# Substitutions in a nanobody designed against a bacterial N-acetyltransferase

The starting design was a 118-residue nanobody, modeled against a helix and a neighboring strand of an N-acetyltransferase from Gammaproteobacteria. All structures and binding effects described here were computed, and none was tested experimentally.

Target sequence: QKLVFIYNNENCVAIGALKTPADSYKTKVFNAAGVKDKLTTYHFEIGYIYATVSGVGNQLMEGVIEASGESAIFATTRNSNAVMQYLLPKFGLNKLGKSYKNDSGKYLLGLFGSET

Starting nanobody: EVQLVESGGGLVQPGRSLTLSCAASGFTFSSKYMGWYRQAPGKQRELVAAIVNTYIKYADSVKGRFTISRDNAKNSIYLQMNSLRPEDTALYYCARRNFYENPTSIVWGQGTQVTVSS

Modelled complex:
């Protein structure tokens, strides 16, 4: 598991992560998206992404891509998250399967995975 | 520790080409963020091109004219500069950006001068 930090001078303004997801969570997500056959292809998830300023998404993705090395990675994001819907494909993570509802049924999510 | 050595700069006429090279040592090179930056006199240093894993980006002013590439076997990155213009005149730096340290660090080479003049 790796953390990516983006600094403005000495102040941390964004945090991202690559993490090993819990097996039950990963299975649930891939099944919900209808791509259970791809479950073992992706080893790491783009995890917590937090920014105190706008405009750092490209730097976060650059850091996460560096951290992934040669490993396939995946991410989930809301269909309504226009920023991540743009950034994920820009950095080679393409939508896998179909959108699915979150646990409470309130919004739709998409599953995205790096090219293999 | 980390060392970056640029080469390939020089004086060229407008419209000509140059290839810059940067040899890296002191870290595991493959897939890492590497970039070319430039600084003209009296200006701030600016990103020209960067490569991380297979993702590449360019400054708008050089898109279509410059190409960054990486050779992991030689621990090197290159900048092919075509259709050079006087405004490309600058000291060009190879850079390694490390996203895992607090604070985020950049290691710079010494730079190689590119002068585009008729």
């Amino acid at each position: 598991q790796k953390l990516v930090f983006i600094y403005n001078n000495e102040n941390c303004v964004a945090i991202g992560a690559l993490k090993t997801p819990a097996d039950s969570y990963k299975t649930k997500v891939f099944n919900a998206a209808g791509v259970k056959d791809k479950l073992t292809t992706y080893h790491f998830e783009i995890g917590y992404i937090y920014a105190t300023v706008s405009g750092v998404g490209n730097q976060l993705m650059e850091g996460v891509i560096e951290a992934s090395g040669e490993s396939a990675i995946f991410a989930t994001t809301r269909n309504s998250n226009a920023v991540m819907q743009y950034l994920l494909p820009k950095f080679g993570l393409n939508k896998l399967g179909k959108s699915y509802k979150n646990d409470s049924g309130k919004y739709l999510l998409g599953l995205f995975g790096s090219e293999t | 520790e980390v060392q970056l050595v640029e080469s390939g700069g020089g004086l060229v006429q407008p419209g000509r080409s140059l290839t810059l090279s940067c040899a890296a040592s002191g870290f595991t090179f493959s897939s890492k963020y590497m970039g070319w930056y430039r600084q003209a006199p009296g200006k701030q240093r600016e990103l020209v091109a960067a490569i991380v894993n297979t993702y590449i980006k360019y400054a708008d002013s050089v898109k279509g004219r410059f190409t960054i590439s990486r050779d992991n076997a030689k621990n090197s990155i290159y900048l092919q500069m075509n259709s050079l213009r006087p405004e490309d005149t600058a000291l060009y730096y190879c850079a390694r950006r490390n996203f895992y340290e607090n604070p985020t660090s950049i290691v710079w080479g010494q730079g190689t001068q590119v002068t585009v003049s008729s």

Numbering runs sequentially along each chain, without an antibody scheme. All three of the nanobody's binding loops met the target helix bearing Q59, E62, I65 and E66. Binder K57 formed a salt bridge with target E62, and binder R96 formed one with target E66. CDR1 and CDR2 also reached the target loop at G69, while CDR3 lay along the target strand from V4 to Y7.

Each candidate carried one substitution and was compared with the template, meaning the best design up to that point.

## Y to L at position 55

Swapped into the template, leucine impaired predicted binding. The CDR2 tyrosine had rested against target E62 and F91, and the candidate could not be placed reliably without it. Leucine may lack the reach and flat face that suit an aromatic neighbor. Y55 stayed.

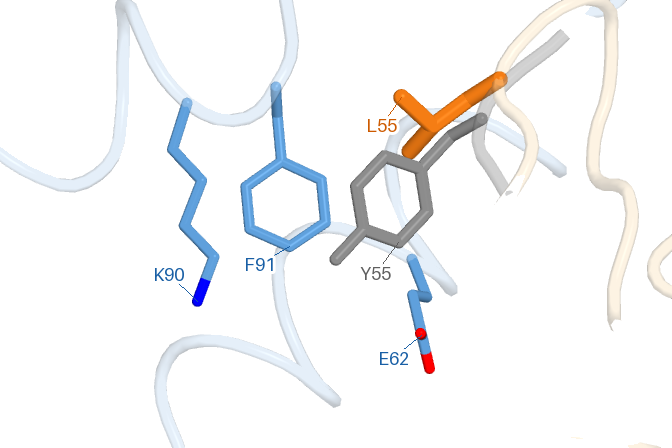
Y to L at position 55, with the old side chain in gray, the new one in orange, and target E62, K90 and F91 in blue. These views use one predicted model apiece and draw its polar contacts as dashes; a bond that most other predictions lack is treated as absent in the text.

## N to T at position 53

With threonine here, binding was expected to weaken. Binder N53 had touched target I65 and hydrogen-bonded to the G69 backbone. The candidate's placement was uncertain, but threonine's shorter, branched side chain plausibly could not reach that backbone. The template kept asparagine.

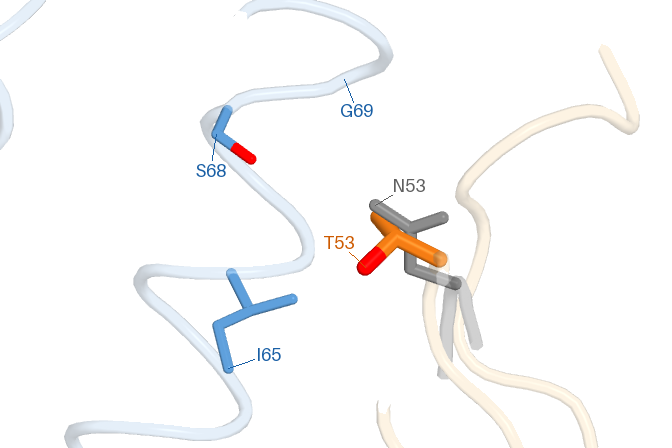
N to T at position 53, with target I65, S68 and G69.

## S to K at position 31

When lysine went into this CDR1 position, predicted affinity fell, so serine remained. It had sat against target G69. A positive charge might seem a natural partner for target E70 next door, but no dependable model of the complex emerged to support that pairing.

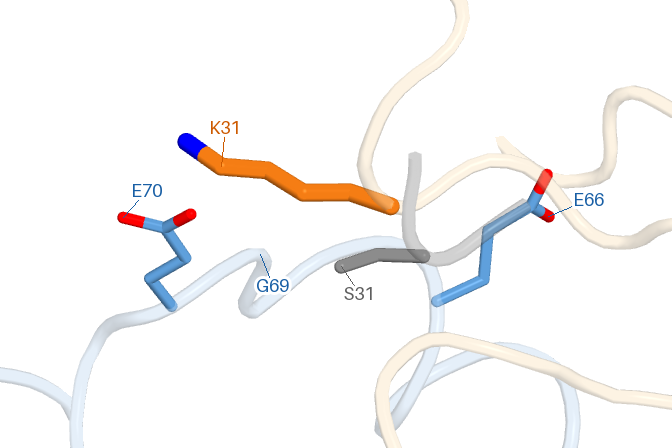
S to K at position 31, with target E66, G69 and E70.

## S to H at position 31

Introducing histidine gave tighter modeled binding. It kept serine's contact with target G69 and extended to E70, while binder N53 gained hydrogen bonds to target S68 and the I65 backbone. The compact ring may have covered this loop better and helped seat CDR2. This candidate became the template.

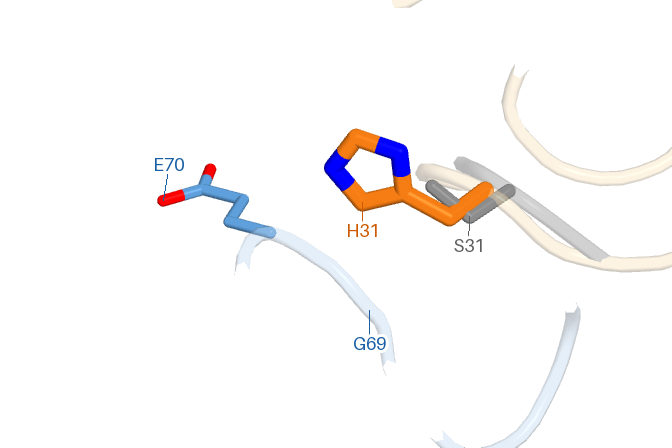
S to H at position 31, with target G69 and E70.

## F to P at position 99

With proline in this CDR3 position, estimated affinity decreased sharply. Binder F99 had nestled among target I6, E62, G63 and E66, spanning strand and helix. The candidate had no trustworthy bound arrangement, perhaps because proline fills little of that space and constrains the backbone. F99 was retained.

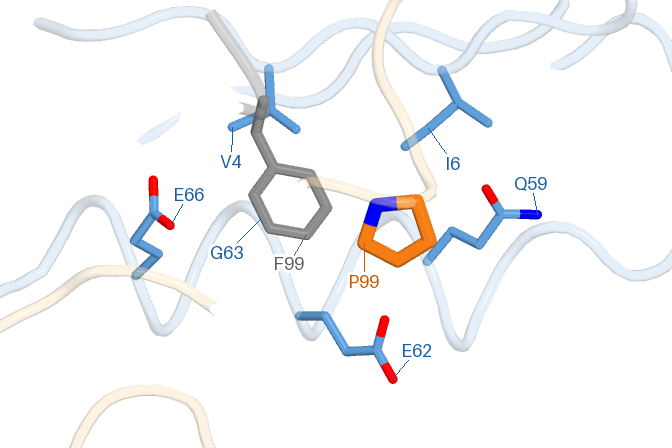
F to P at position 99, with the variant laid onto the earlier design's pose beside target V4, I6, E62, G63 and E66.

## R to K at position 97

Modeling suggested that the binder retained about the same affinity with lysine. Arginine's hydrogen bond to target Q59 gave way to glancing contacts with Q59, E62 and E66. Binder Y100 gained contact with target V4 as binder P103 lost target Y7, so the changes may have balanced out. The template kept R97.

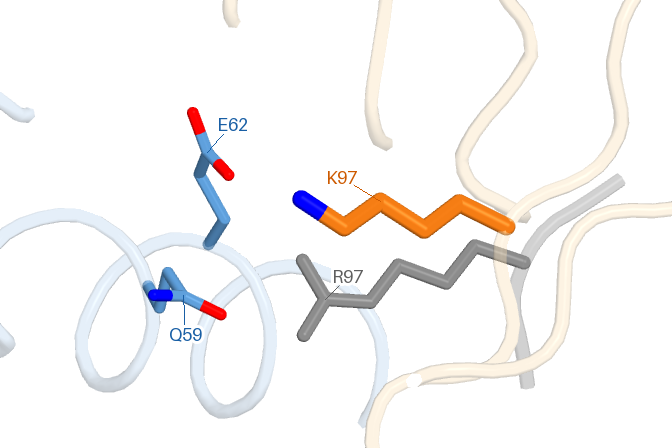
R to K at position 97, with target Q59 and E62.

## H to N at position 31

Placed in the template, asparagine reduced predicted binding. Histidine had pressed against target G69 and E70, whereas asparagine only grazed those residues and E66. Both side chains are polar, which suggests that the ring's broader surface mattered. H31 stayed.

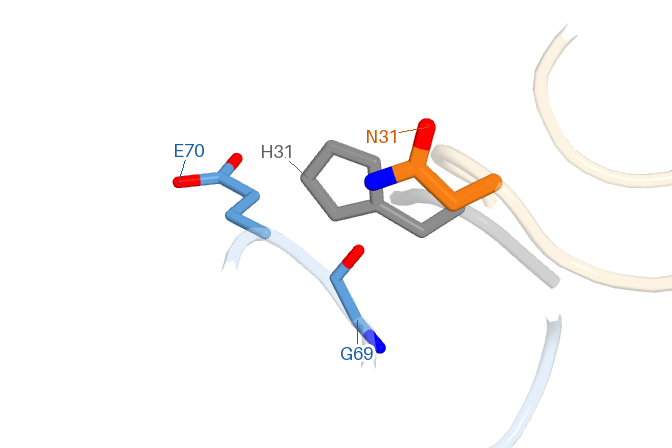
H to N at position 31, with target G69 and E70.

## Y to W at position 55

When tryptophan was applied, the computed interaction weakened, and tyrosine was kept. In this template Y55 leaned on target F91, but the candidate could not be positioned with confidence. Since leucine had also fallen short, the site may need a particular size and shape, or tyrosine's hydroxyl.

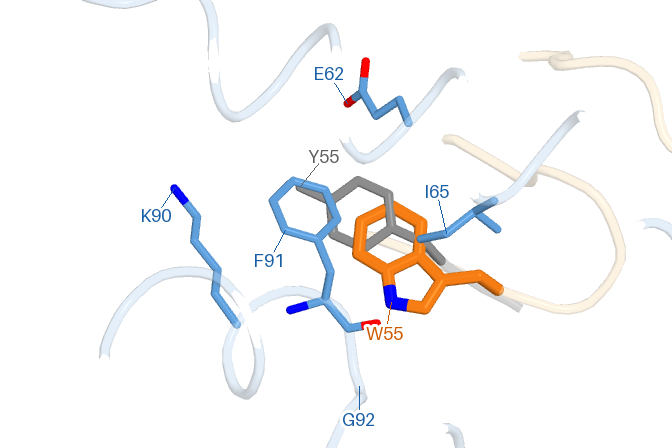
Y to W at position 55, with target E62, I65, K90 and F91.

## V to M at position 52

With methionine in the binder, predicted affinity fell steeply. Valine had fitted against E62, I65 and E66 on the target helix. No convincing complex emerged for the candidate, possibly because a longer side chain had no room where CDR2 approached so closely. V52 remained.

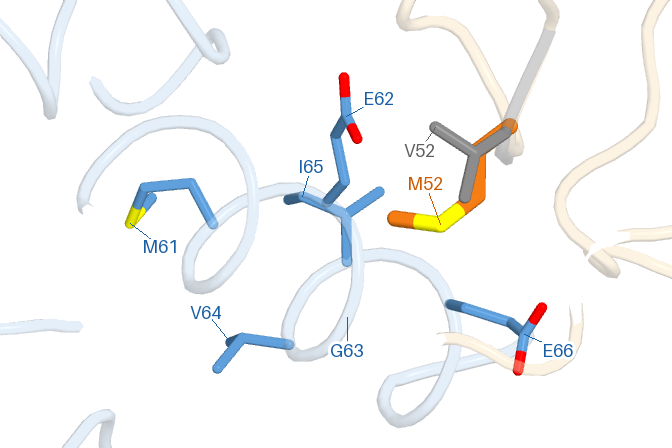
V to M at position 52, with the variant laid onto the earlier design's pose beside target M61 through E66.

## Y to R at position 100

Introducing arginine led to tighter predicted binding. Tyrosine had touched A67 on the target helix. Arginine instead lay against target K2 and hydrogen-bonded to the L3 backbone, although binder F99 lost contact with target E66. The long, flexible side chain apparently gained more on the strand than was surrendered on the helix. R100 joined H31 in the template.

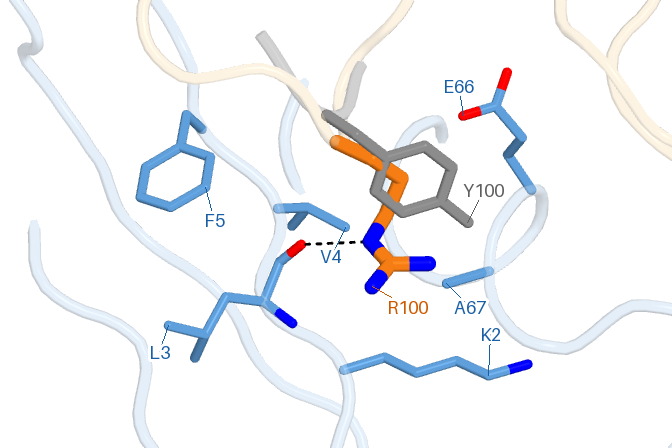
Y to R at position 100, with target K2, L3, V4 and A67.

## R to K at position 97, alongside R100

On the updated template, lysine was expected to decrease affinity. The hydrogen bond to target Q59 again disappeared, leaving faint contacts with Q59 and E66. This time binder R100 also lost its bond to the target L3 backbone, which may explain why a previously neutral substitution now carried a cost. R97 stayed.

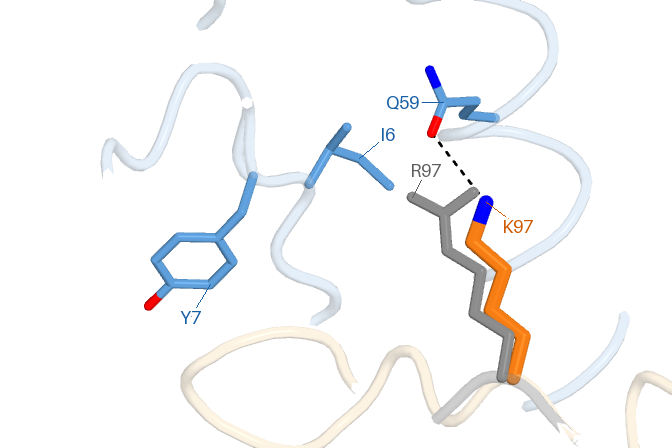
R to K at position 97, with target I6, Y7 and Q59.

## F to Y at position 99

Modeling indicated that the binder lost affinity with tyrosine. The ring still contacted target V4, I6, E62 and G63, and the residue gained a hydrogen bond to E62. However, its backbone-to-backbone bond with target F5 vanished. Accommodating the hydroxyl may have nudged CDR3 out of line with the strand. F99 was kept.

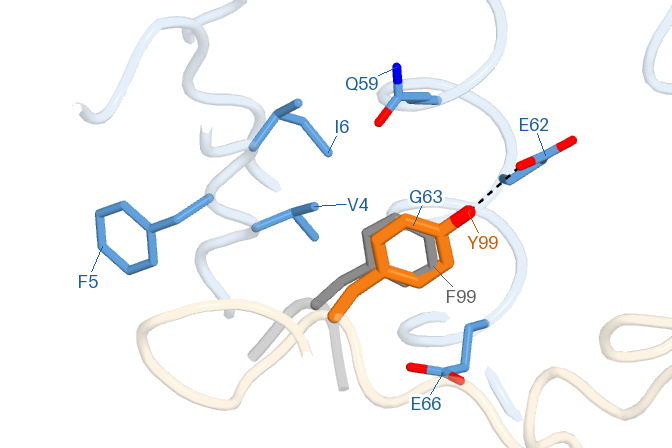
F to Y at position 99, with target V4, F5, I6, E62 and G63.

## T to G at position 104

Swapped into the template, glycine boosted predicted binding. Threonine had hydrogen-bonded to the target F5 backbone and rested on Y7, while glycine merely brushed Y7. The gains came nearby, where binder R100 met target V4 and binder P103 met target F5. Glycine's small size and backbone freedom probably let the loop settle closer to the strand. G104 was carried forward.

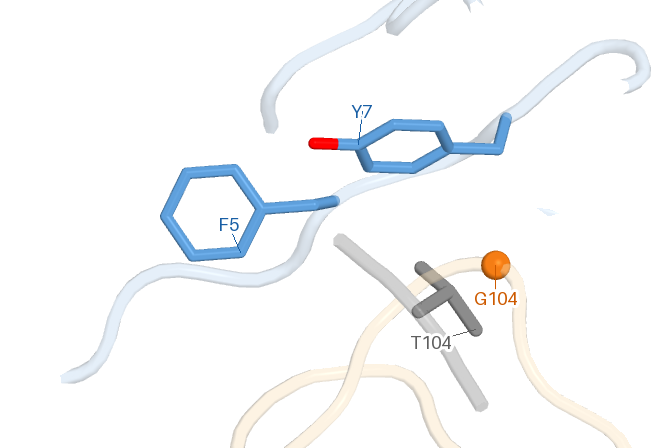
T to G at position 104, with target F5 and Y7.

## F to V at position 99

Introducing valine gave much looser modeled binding, and it was not adopted. Phenylalanine had contacted target V4, I6, E62 and G63 and bonded to the F5 backbone, but valine only skimmed I6, G63 and E66.

The interface also rearranged. Binder R97 and R100 gained salt bridges to target E62 and E66, respectively, while binder R96 lost its bridge and R97 lost its bond to target Q59. The new charge pairs apparently could not compensate for the missing ring.

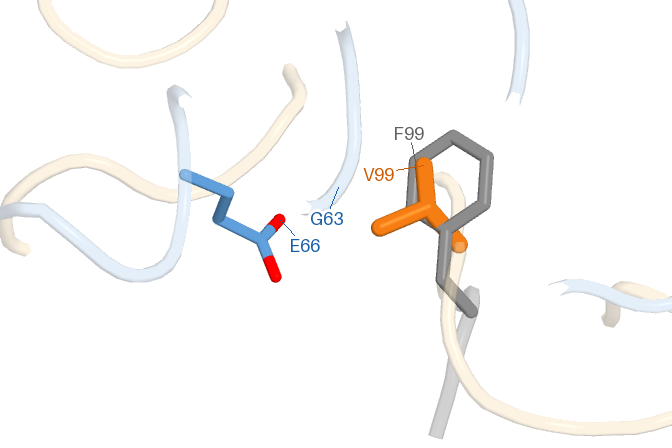
F to V at position 99, with the old binder laid onto the new pose beside target G63 and E66.

## Y to N at position 33

With asparagine here, expected affinity decreased greatly, and the binding arrangement became uncertain. Binder Y33 had made a backbone hydrogen bond with target E66, which asparagine could in principle preserve. That contact alone did not explain so large a loss. Y33 remained.

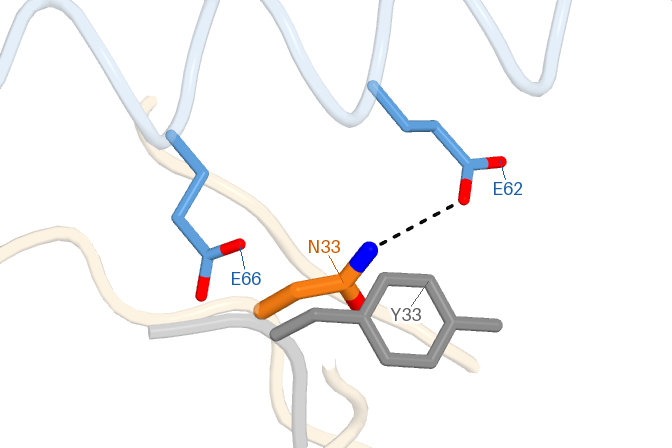
Y to N at position 33, with target E62 and E66.

## P to L at position 103

The models suggested a large loss of affinity with leucine. Proline had lain against the target's aromatic F5 and Y7, whereas leucine scarcely reached Y7. Binder R100 also lost its hydrogen bond to target L3 and its contact with V4. Proline's rigid ring likely supplied both a packing surface and the loop's shape, and the template kept it.

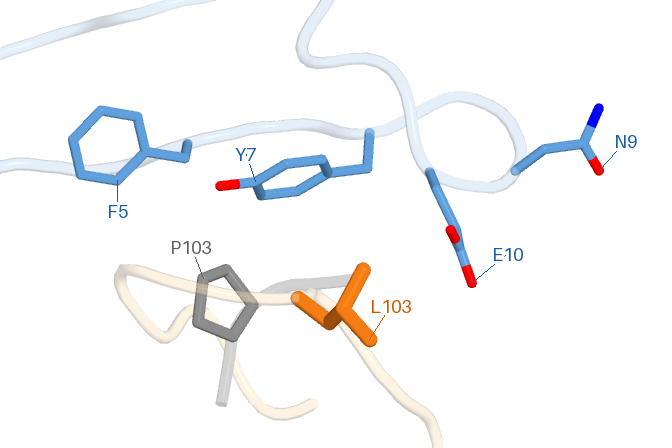
P to L at position 103, with target F5, Y7, N9 and E10.

## F to Y at position 99, alongside G104

In the glycine-bearing template, tyrosine severely impaired predicted binding. Phenylalanine had joined target V4 and I6 to E62 and G63 while pairing with the F5 backbone, but this candidate yielded no reliable placement. A more closely seated CDR3 may have left even less room for a hydroxyl. F99 stayed.

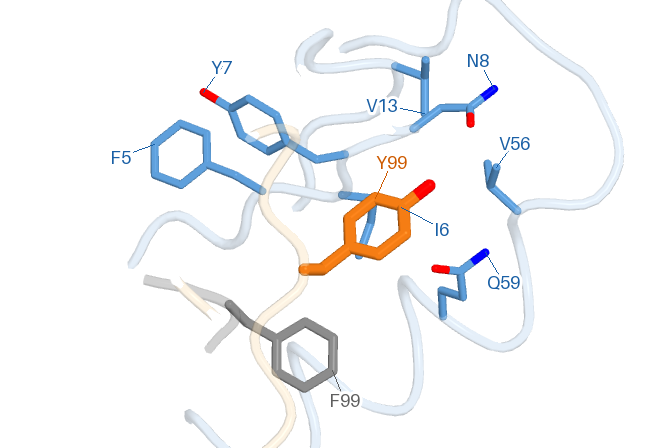
F to Y at position 99, with the variant laid onto the earlier design's pose beside target F5, I6, Y7 and Q59.

## K to A at position 32

When alanine was applied, computed binding weakened greatly. Lysine had lain against target E66, which alanine hardly reached. Binder Y33 gained contact with target E62 and binder F99 a backbone hydrogen bond to target E66, but binder R100 lost its bond to target L3 and its contact with V4. Lysine's length and charge may have steadied the nanobody over the acidic helix. K32 was retained.

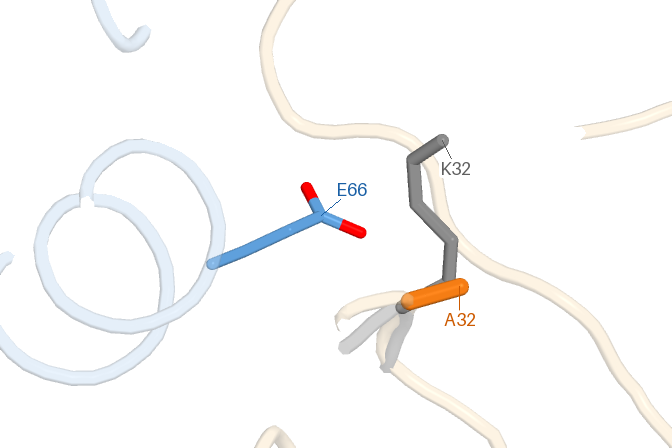
K to A at position 32, with target E66.

## The resulting design

The best design combined S to H at position 31, Y to R at position 100 and T to G at position 104. Its predicted binding was far better than the starting design's, and its interface was modeled with confidence.

Final nanobody: EVQLVESGGGLVQPGRSLTLSCAASGFTFSHKYMGWYRQAPGKQRELVAAIVNTYIKYADSVKGRFTISRDNAKNSIYLQMNSLRPEDTALYYCARRNFRENPGSIVWGQGTQVTVSS

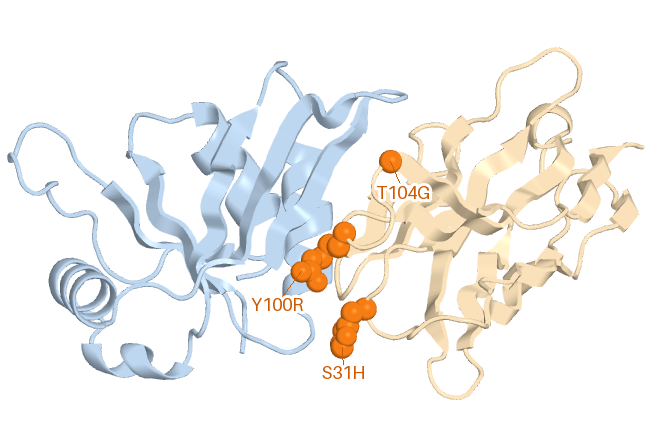
The whole final complex, with the target in pale blue, the binder in pale orange and the side chains that differ from the start as orange spheres.

## What this target wants from a binder

Along the target's acidic helix, the predictions favored positive side chains and a close fit. Binder K57 and R96 paired with target E62 and E66, though neither binder position was varied. Lysine at binder position 32 covered target E66, and arginine at 97 reached target Q59. Around them, the preferred binder residues were a small valine at 52 and tyrosines at 33 and 55. At the helix's end and the following loop, the models favored histidine's compact ring at binder position 31 and asparagine's hydrogen bonds at 53.

Along the target strand, the predictions favored a CDR3 with phenylalanine at 99 to span strand and helix, arginine at 100 to reach the backbone, rigid proline at 103 against the aromatic residues, and glycine at 104.

The changes to avoid most, according to the models, were replacing the binder's F99, even with tyrosine, lengthening V52, trimming K32 or Y33, and giving up P103. An added hydrogen bond or salt bridge was no assurance of better predicted binding, especially when CDR3 lost some of its hold on the target strand.